# A minibinder against a Methanoregulaceae HEAT repeat protein

The target was a HEAT repeat protein from Methanoregulaceae, possibly a single domain of the full protein. Its binding site lay mostly on helices and combined exposed aromatic rings with charged and polar side chains.

Target sequence: MTGTRAGADSVGAIVKDLYSHDWSTRQAAVQRIGSIGSPDDLSALFSLLRREKWYIREAAAAGIRVLSSPAVIPVLRAVMRDGDDILRNAATCALGNMRSREAEAILEKAADDPDCRVRKNARVSLQRIRAPLP

Starting binder, 81 residues: SEEEEEEEEEQEEDINDTTLKEVEKEDPGDEESVEEILREFVKFFPKRAHNRLLSKLEKSDDPIKKKIGKILAKVKKEMAQ

A model of the two together, with the target as the first chain:
């Protein structure tokens, strides 16, 4: 639990593992990303990903898009301002997992994003948030 | 499950769109740079994503996309060894 306070080292290990030649190691890293609940850890991850290759950012996006803890919404908001199209698109998908007025407001703005994939997925995510509970 | 299948398809579509954006940043005549991008795609992403992108490129009427499809097929074959 408190192990996430040393998050920079833990997040650095995730990025290192995304570069692994071993498929299992890469998929474990993706799963660890999807389990992040700490805003500080996620913010540190995004800070690292900005400097990584496109295929590493896209691999990380697979984990980002399944994030579901509303605690990380402020970090996702910041990514919508400052991230590239890969990271913004992943954040847009993640927000669709969070039934929150905050997430909805961010997605409404993302429907006007300069990137067409972000716009499309913002609309999909809004429909998911606004759908009646099953 | 059906939900898991739909999520995988969405991720594969995102991966494939990003890959095409990266390829489209290169000069169409710079086959070596396109090949490098496609090698990273094949190395880092699932086989089902490769097959879906290859199918899309082969069905395209765009000669540039057909050429990219041929390069992708070549890369997949070389890396299968």

The target's W23, W54 and Y55 supplied the rings, and A59, A62, V66 and I86 added nonpolar surface. Its polar residues included E58, D85, N89, D115 and N121, along with the basic R26, R65, R117 and K120. The binder faced this site with its first two helices and the loop after helix 2.

All structures were computed, and each outcome reflects how a prediction model rated the interface, with nothing measured. Each variant was made from the working design, the best binder up to that point, and every change was in the binder.

## 1. Positions 17 and 45

With D to T at position 17 and F to R at position 45, the binder was predicted to bind much more weakly than the starting design. D17 had formed a salt bridge with target R117, while F45, in the loop, had rested against target W54, Y55, E58 and A59. The variant could not be placed reliably, and losing either the acid or the ring could have been responsible.

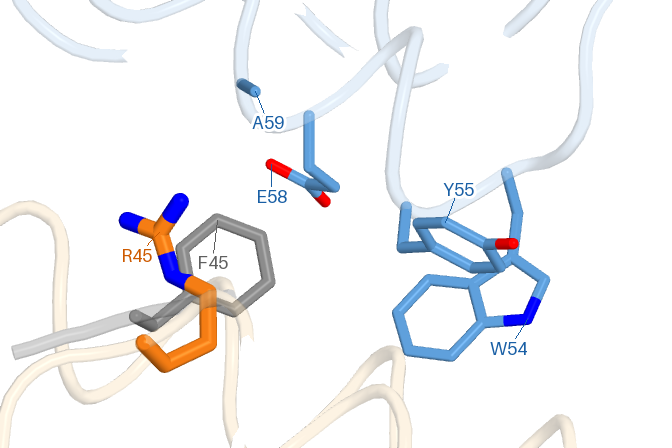
F to R at position 45, with the old side chain gray, the new one orange, and target W54, Y55, E58 and A59 blue. Dashes in these pictures mark polar contacts in a single prediction; the text goes by what most predictions agree on, which may be fewer bonds.

## 2. Positions 17 and 45

D to N at position 17 with F to W at position 45 also gave much weaker predicted binding. No dependable pose emerged. Asparagine lacked the charge to pair with target R117, and tryptophan, though aromatic, may have been too large for the space beside target W54 and Y55.

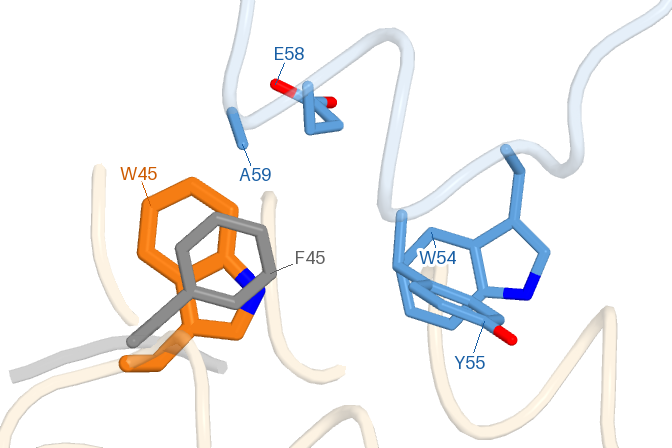
F to W at position 45, beside target W54, Y55, E58 and A59.

## 3. Positions 40 and 45

A variant carrying E to L at position 40 and F to Y at position 45 was predicted to bind far more weakly. E40, on helix 2, had shared target Y55 with F45. The new arrangement was uncertain, but tyrosine's hydroxyl may have fitted poorly, or the branched leucine may not have reproduced the glutamate's packing.

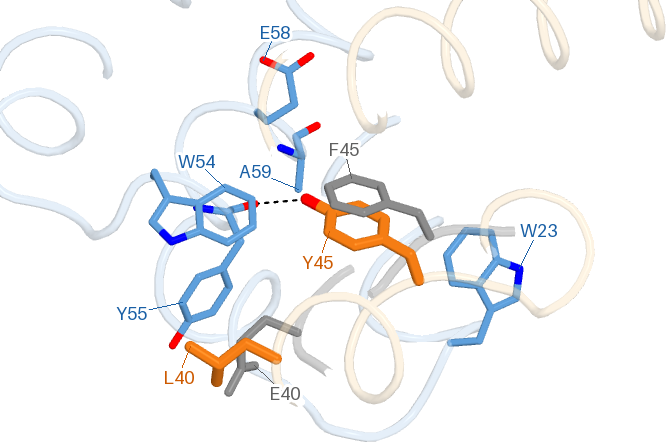
F to Y at position 45 and E to L at position 40, near target W23, W54 and Y55.

## 4. Positions 37 and 44

After I to V at position 37 and F to N at position 44, the binder was predicted to bind more tightly, and it became the working design. Both positions lay on helix 2. V37 kept isoleucine's contact with target W54, and N44 still met target Y55 but no longer reached target R26. Elsewhere, D17 stopped packing against target R117, as did K43 against target H21. These losses did not explain the gain, though they suggested that position 44 needed no ring.

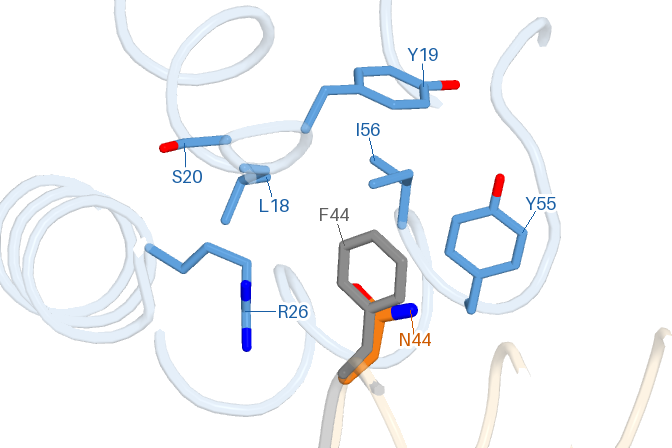
F to N at position 44, with target R26, Y55 and neighbouring residues.

## 5. Position 7

E to V at position 7 left predicted binding about the same and was not kept. E7, on helix 1, had formed a salt bridge with target R128, whereas valine made no lasting contact. The bridge apparently contributed little, as is common for ion pairs exposed to water.

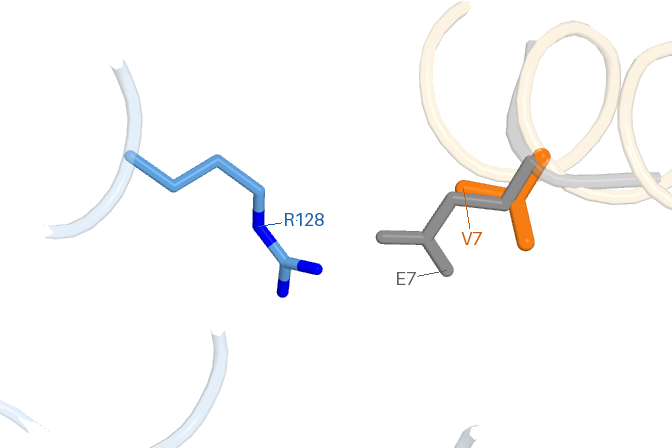
E to V at position 7, with target R128.

## 6. Positions 37 and 40

Combining V to A at position 37 with E to D at position 40 weakened predicted binding sharply. V37 had touched target W54, and E40 had lain against target Y55. Shortening both may have withdrawn too much of helix 2's surface from these rings, although there was no trustworthy pose to confirm it.

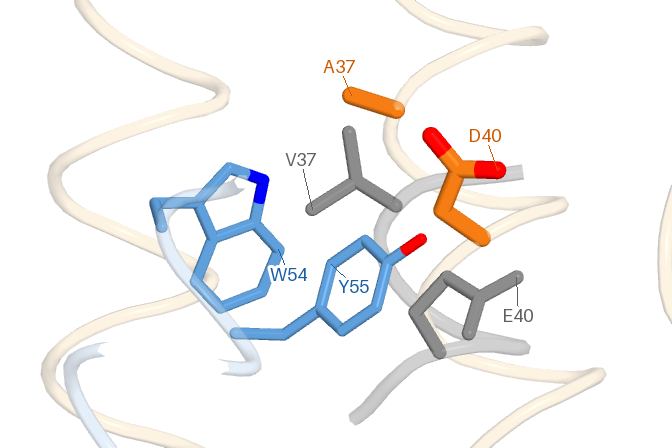
V to A at position 37 and E to D at position 40, beside target W54 and Y55.

## 7. Positions 10 and 19

The variant with E to F at position 10 and T to V at position 19 was predicted to bind much more weakly. E10 had only grazed target R65, while F10 settled against target K120 and N121. V19 met target W54 as threonine had. However, E7 lost its bridge to target R128, and F45 lost contact with target A59. The new ring may have suited its polar neighbours poorly, but the two helix 1 changes were not separated.

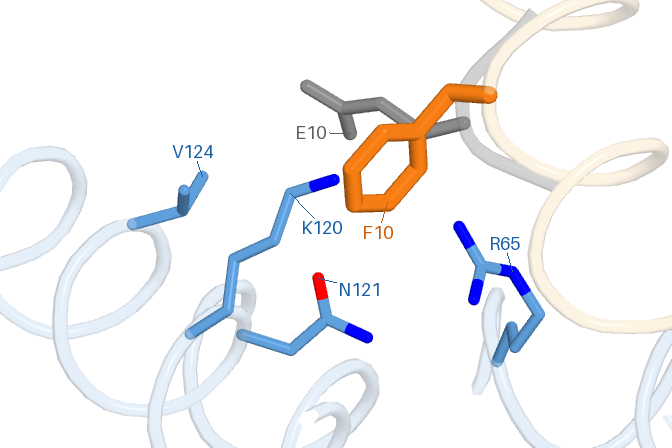
E to F at position 10, among target R65, K120, N121 and V124.

## 8. Positions 13 and 45

E to A at position 13, together with F to L at position 45, brought a large drop in predicted binding. The binder's placement became unreliable. Alanine could not keep E13's salt bridge to target K120, and leucine, though nonpolar, offered no flat ring to target W54 and Y55.

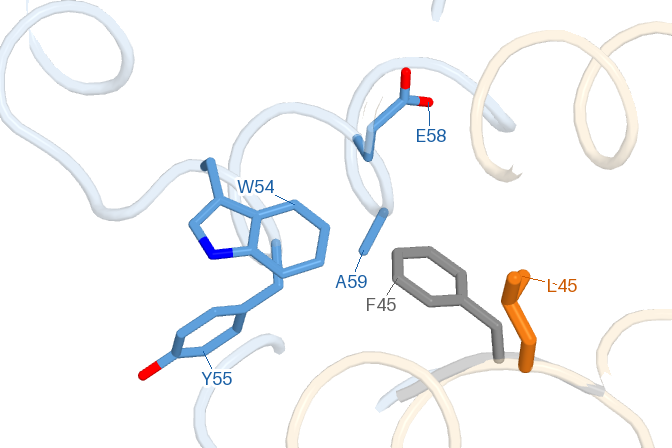
F to L at position 45, overlaid on the earlier pose, with target W54, Y55, E58 and A59.

## 9. Positions 13 and 45

With E to R at position 13 and F to K at position 45, the binder was again predicted to bind far more weakly. Its contacts could not be established. Arginine would plausibly have repelled target K120, E13's former partner, while lysine put a charge where F45 had covered the target's aromatic surface.

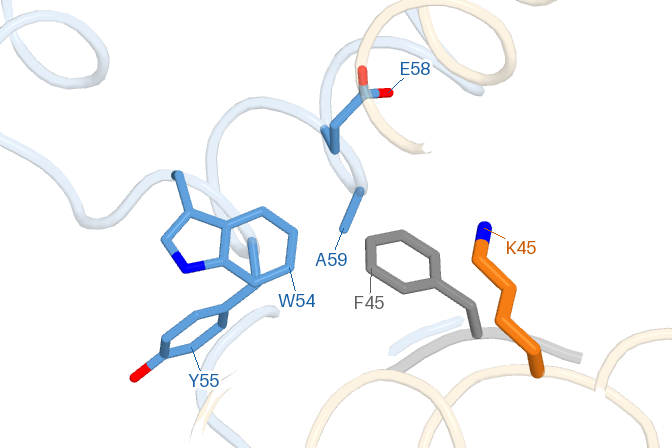
F to K at position 45, overlaid on the earlier pose, with target W54, Y55, E58 and A59.

## 10. Positions 14 and 56

D to F at position 14 and K to L at position 56 made predicted binding much weaker, with no convincing bound arrangement. D14, on helix 1, had paired with target R65 and hydrogen-bonded to target N89 and N121. K56, on helix 3, had made no regular contact, so the bulky ring in a polar cluster was the likelier cause.

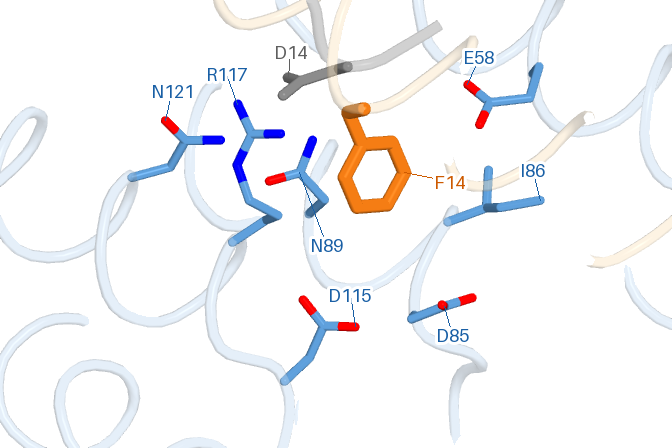
D to F at position 14, with target residues including E58, N89, R117 and N121.

## 11. Positions 17 and 41

A binder with D to W at position 17 and F to L at position 41 was predicted to bind far more weakly. D17 had only brushed target R117, and F41 target W54, and neither replacement held a contact. The binder shifted, losing the links from E7 to target R128 and from D14 to target N121. Residues at the interface's margin may thus have helped to set the pose.

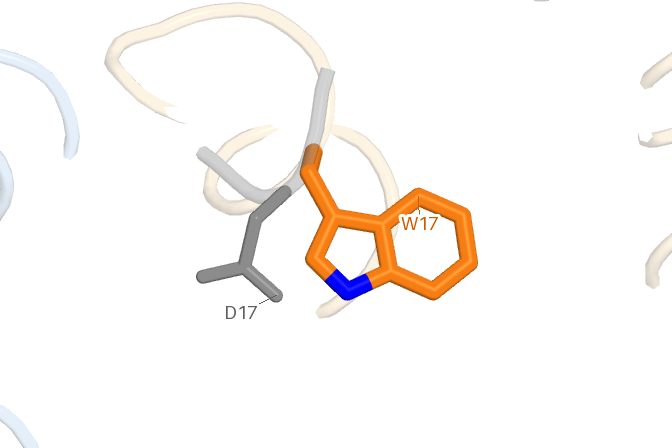
D to W at position 17, with the old binder overlaid on the new pose and no target residue near enough to draw.

## 12. Positions 14 and 22

Pairing D to E at position 14 with E to R at position 22 greatly weakened predicted binding and left the pose in doubt. Glutamate kept D14's charge but may have been too long to fit among target R65, N89 and N121. Arginine could also have disturbed the packing that E22 had made against target W54.

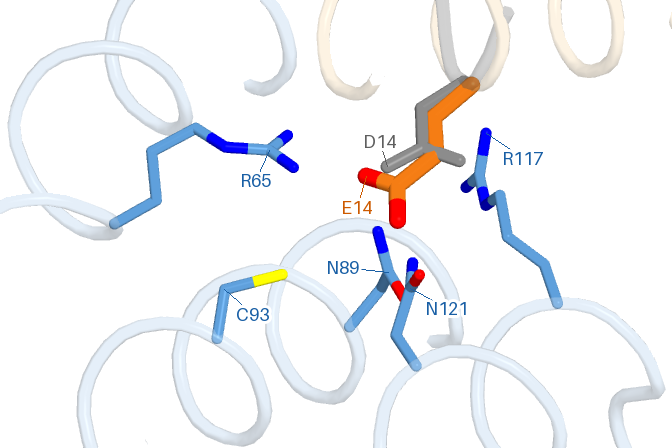
D to E at position 14, overlaid on the earlier pose, near target R65, N89, R117 and N121.

## 13. Position 8

With E to L at position 8 alone, the binder was predicted to bind more tightly, and the change joined the working design. Neither residue made sustained contact with the target, and E7's bridge to target R128 disappeared, so the contacts gave no explanation. Leucine may have steadied helix 1 by easing repulsion within a run of glutamates.

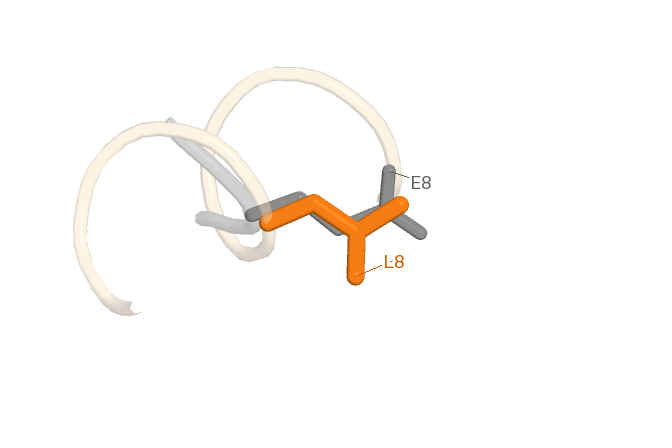
E to L at position 8, with no target residue near enough to draw.

## 14. Positions 14 and 40

The variant with D to S at position 14 and E to D at position 40 was predicted to bind about as tightly as the working design and was not adopted. D14's contacts with target R65, N89 and R117 gave way to a hydrogen bond from serine to target E58. D40 stayed against target Y55, while K43 lost a backbone hydrogen bond with target R26. The changes could each have been neutral, or could have cancelled out.

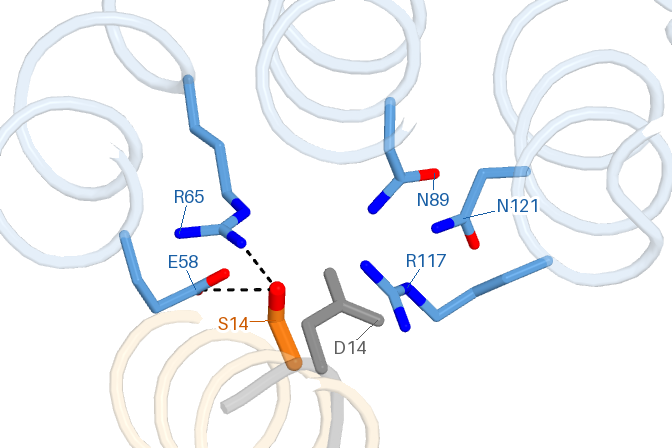
D to S at position 14, among target E58, R65, N89, R117 and N121.

## 15. Position 40

Given only E to D at position 40, the binder was predicted to bind more weakly. Aspartate still touched target Y55, and K43 even gained a hydrogen bond and packing with target H21, so the contacts did not account for the loss. The shorter side chain may have covered the tyrosine less well. By comparison, S14 appeared to have offset this cost in variant 14.

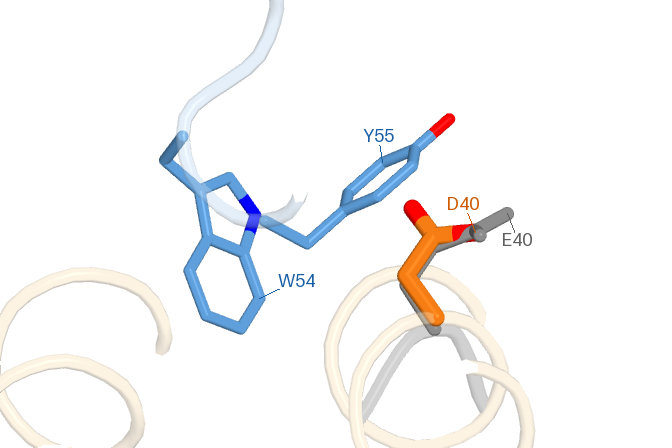
E to D at position 40, beside target W54 and Y55.

## 16. Positions 17 and 40

D to E at position 17 plus E to D at position 40 gave much weaker predicted binding. Yet E17 kept the contact with target R117 and added a salt bridge, and D40 remained on target Y55. The drop exceeded that for D40 alone, suggesting that the longer acid at position 17 carried a cost that its contacts did not reveal.

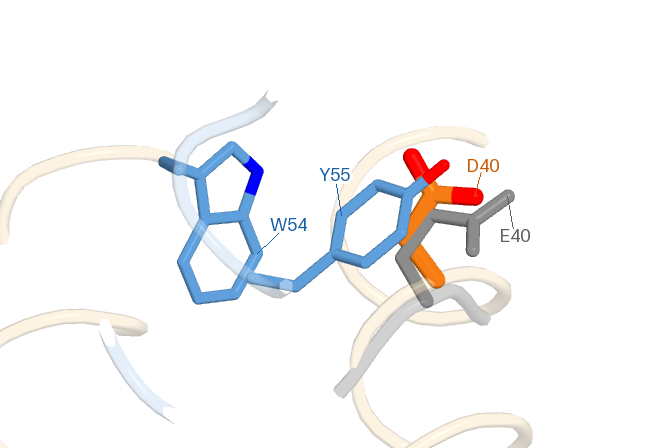
E to D at position 40 in this variant, with target W54 and Y55.

## 17. Positions 11 and 14

Following Q to Y at position 11 and D to N at position 14, the binder was predicted to bind far more weakly. Q11 had leaned on target R65, whereas tyrosine lay against target A62. N14 hydrogen-bonded to target R117 but lacked aspartate's links to target R65 and N89. Both positions therefore let go of target R65, a possible reason for the loss.

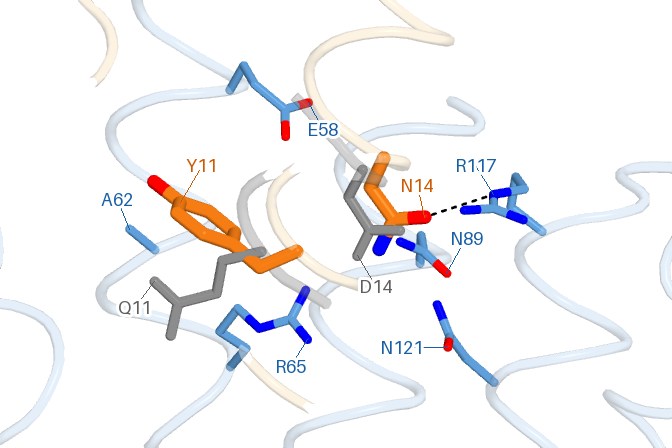
Q to Y at position 11 and D to N at position 14, near target A62, R65, N89 and R117.

## 18. Positions 7 and 14

E to L at position 7 with D to S at position 14 produced a binder predicted to bind more tightly, and both changes were kept. E7 had by then no stable partner, while L7 reached the nonpolar target V66. S14 traded aspartate's contacts for hydrogen bonds to target E58 and R65. Nearby, E10 gained hydrogen bonds to target N89 and N121, and Q11 met target A62. The small serine may have made room for E10, though neither change could be credited alone.

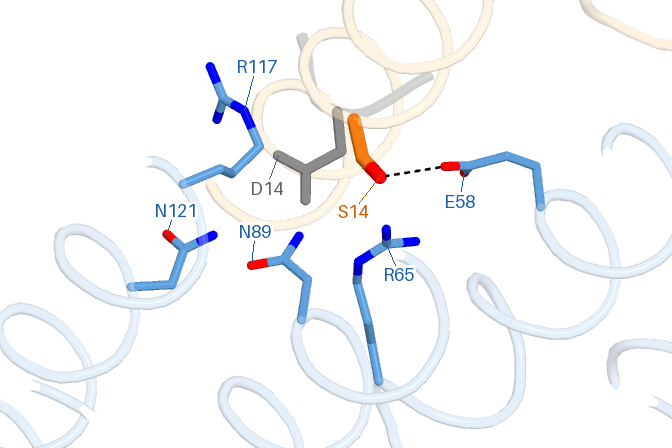
D to S at position 14 in this variant, with target E58, R65, N89, R117 and N121.

## The final design

Variant 18 was the best overall and was predicted to bind far more tightly than the starting design, with a confidently modelled interface. It carried E to L at positions 7 and 8, D to S at position 14, I to V at position 37 and F to N at position 44.

Final sequence: SEEEEELLEEQEESINDTTLKEVEKEDPGDEESVEEVLREFVKNFPKRAHNRLLSKLEKSDDPIKKKIGKILAKVKKEMAQ

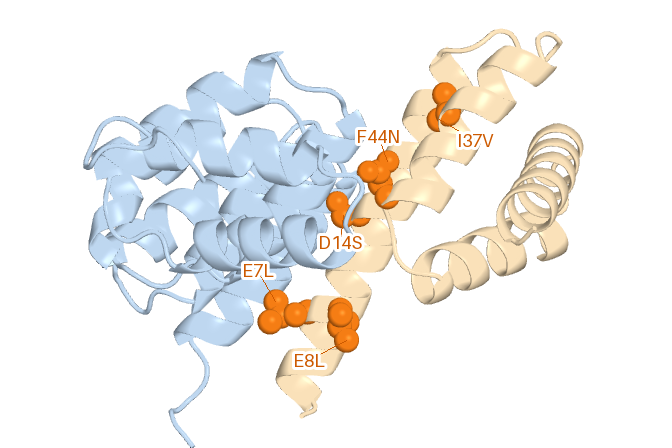
The whole final complex, with the target pale blue, the binder pale orange and side chains that differ from the start as orange spheres.

## What the predictions favored

The predictions favored close packing around the target's aromatic rings. Binder T18, T19, E22, V37 and F45 surrounded target W54, binder E40, N44 and F45 covered target Y55, and binder P46 met target W23. Glutamate did better than aspartate at position 40, while valine at 37 and asparagine at 44 sufficed.

Along helix 1, they favored polar side chains matched to the target's. The acidic E10 and E13 paired with target R117, E10 also with target K120, and the basic K21 with target D85 and D115. The small hydroxyl residues S14 and T18 hydrogen-bonded to target E58. Leucine suited position 7, against target V66, and position 8, outside the contact surface.

The main changes to avoid were replacing F45 or D17, putting F, E or N at position 14, adding rings at positions 10 or 11, and shortening positions 37 and 40 together. All came with large predicted losses, but always in variants with two changes, so individual blame remained uncertain. An added salt bridge or packing contact did not by itself ensure tighter predicted binding.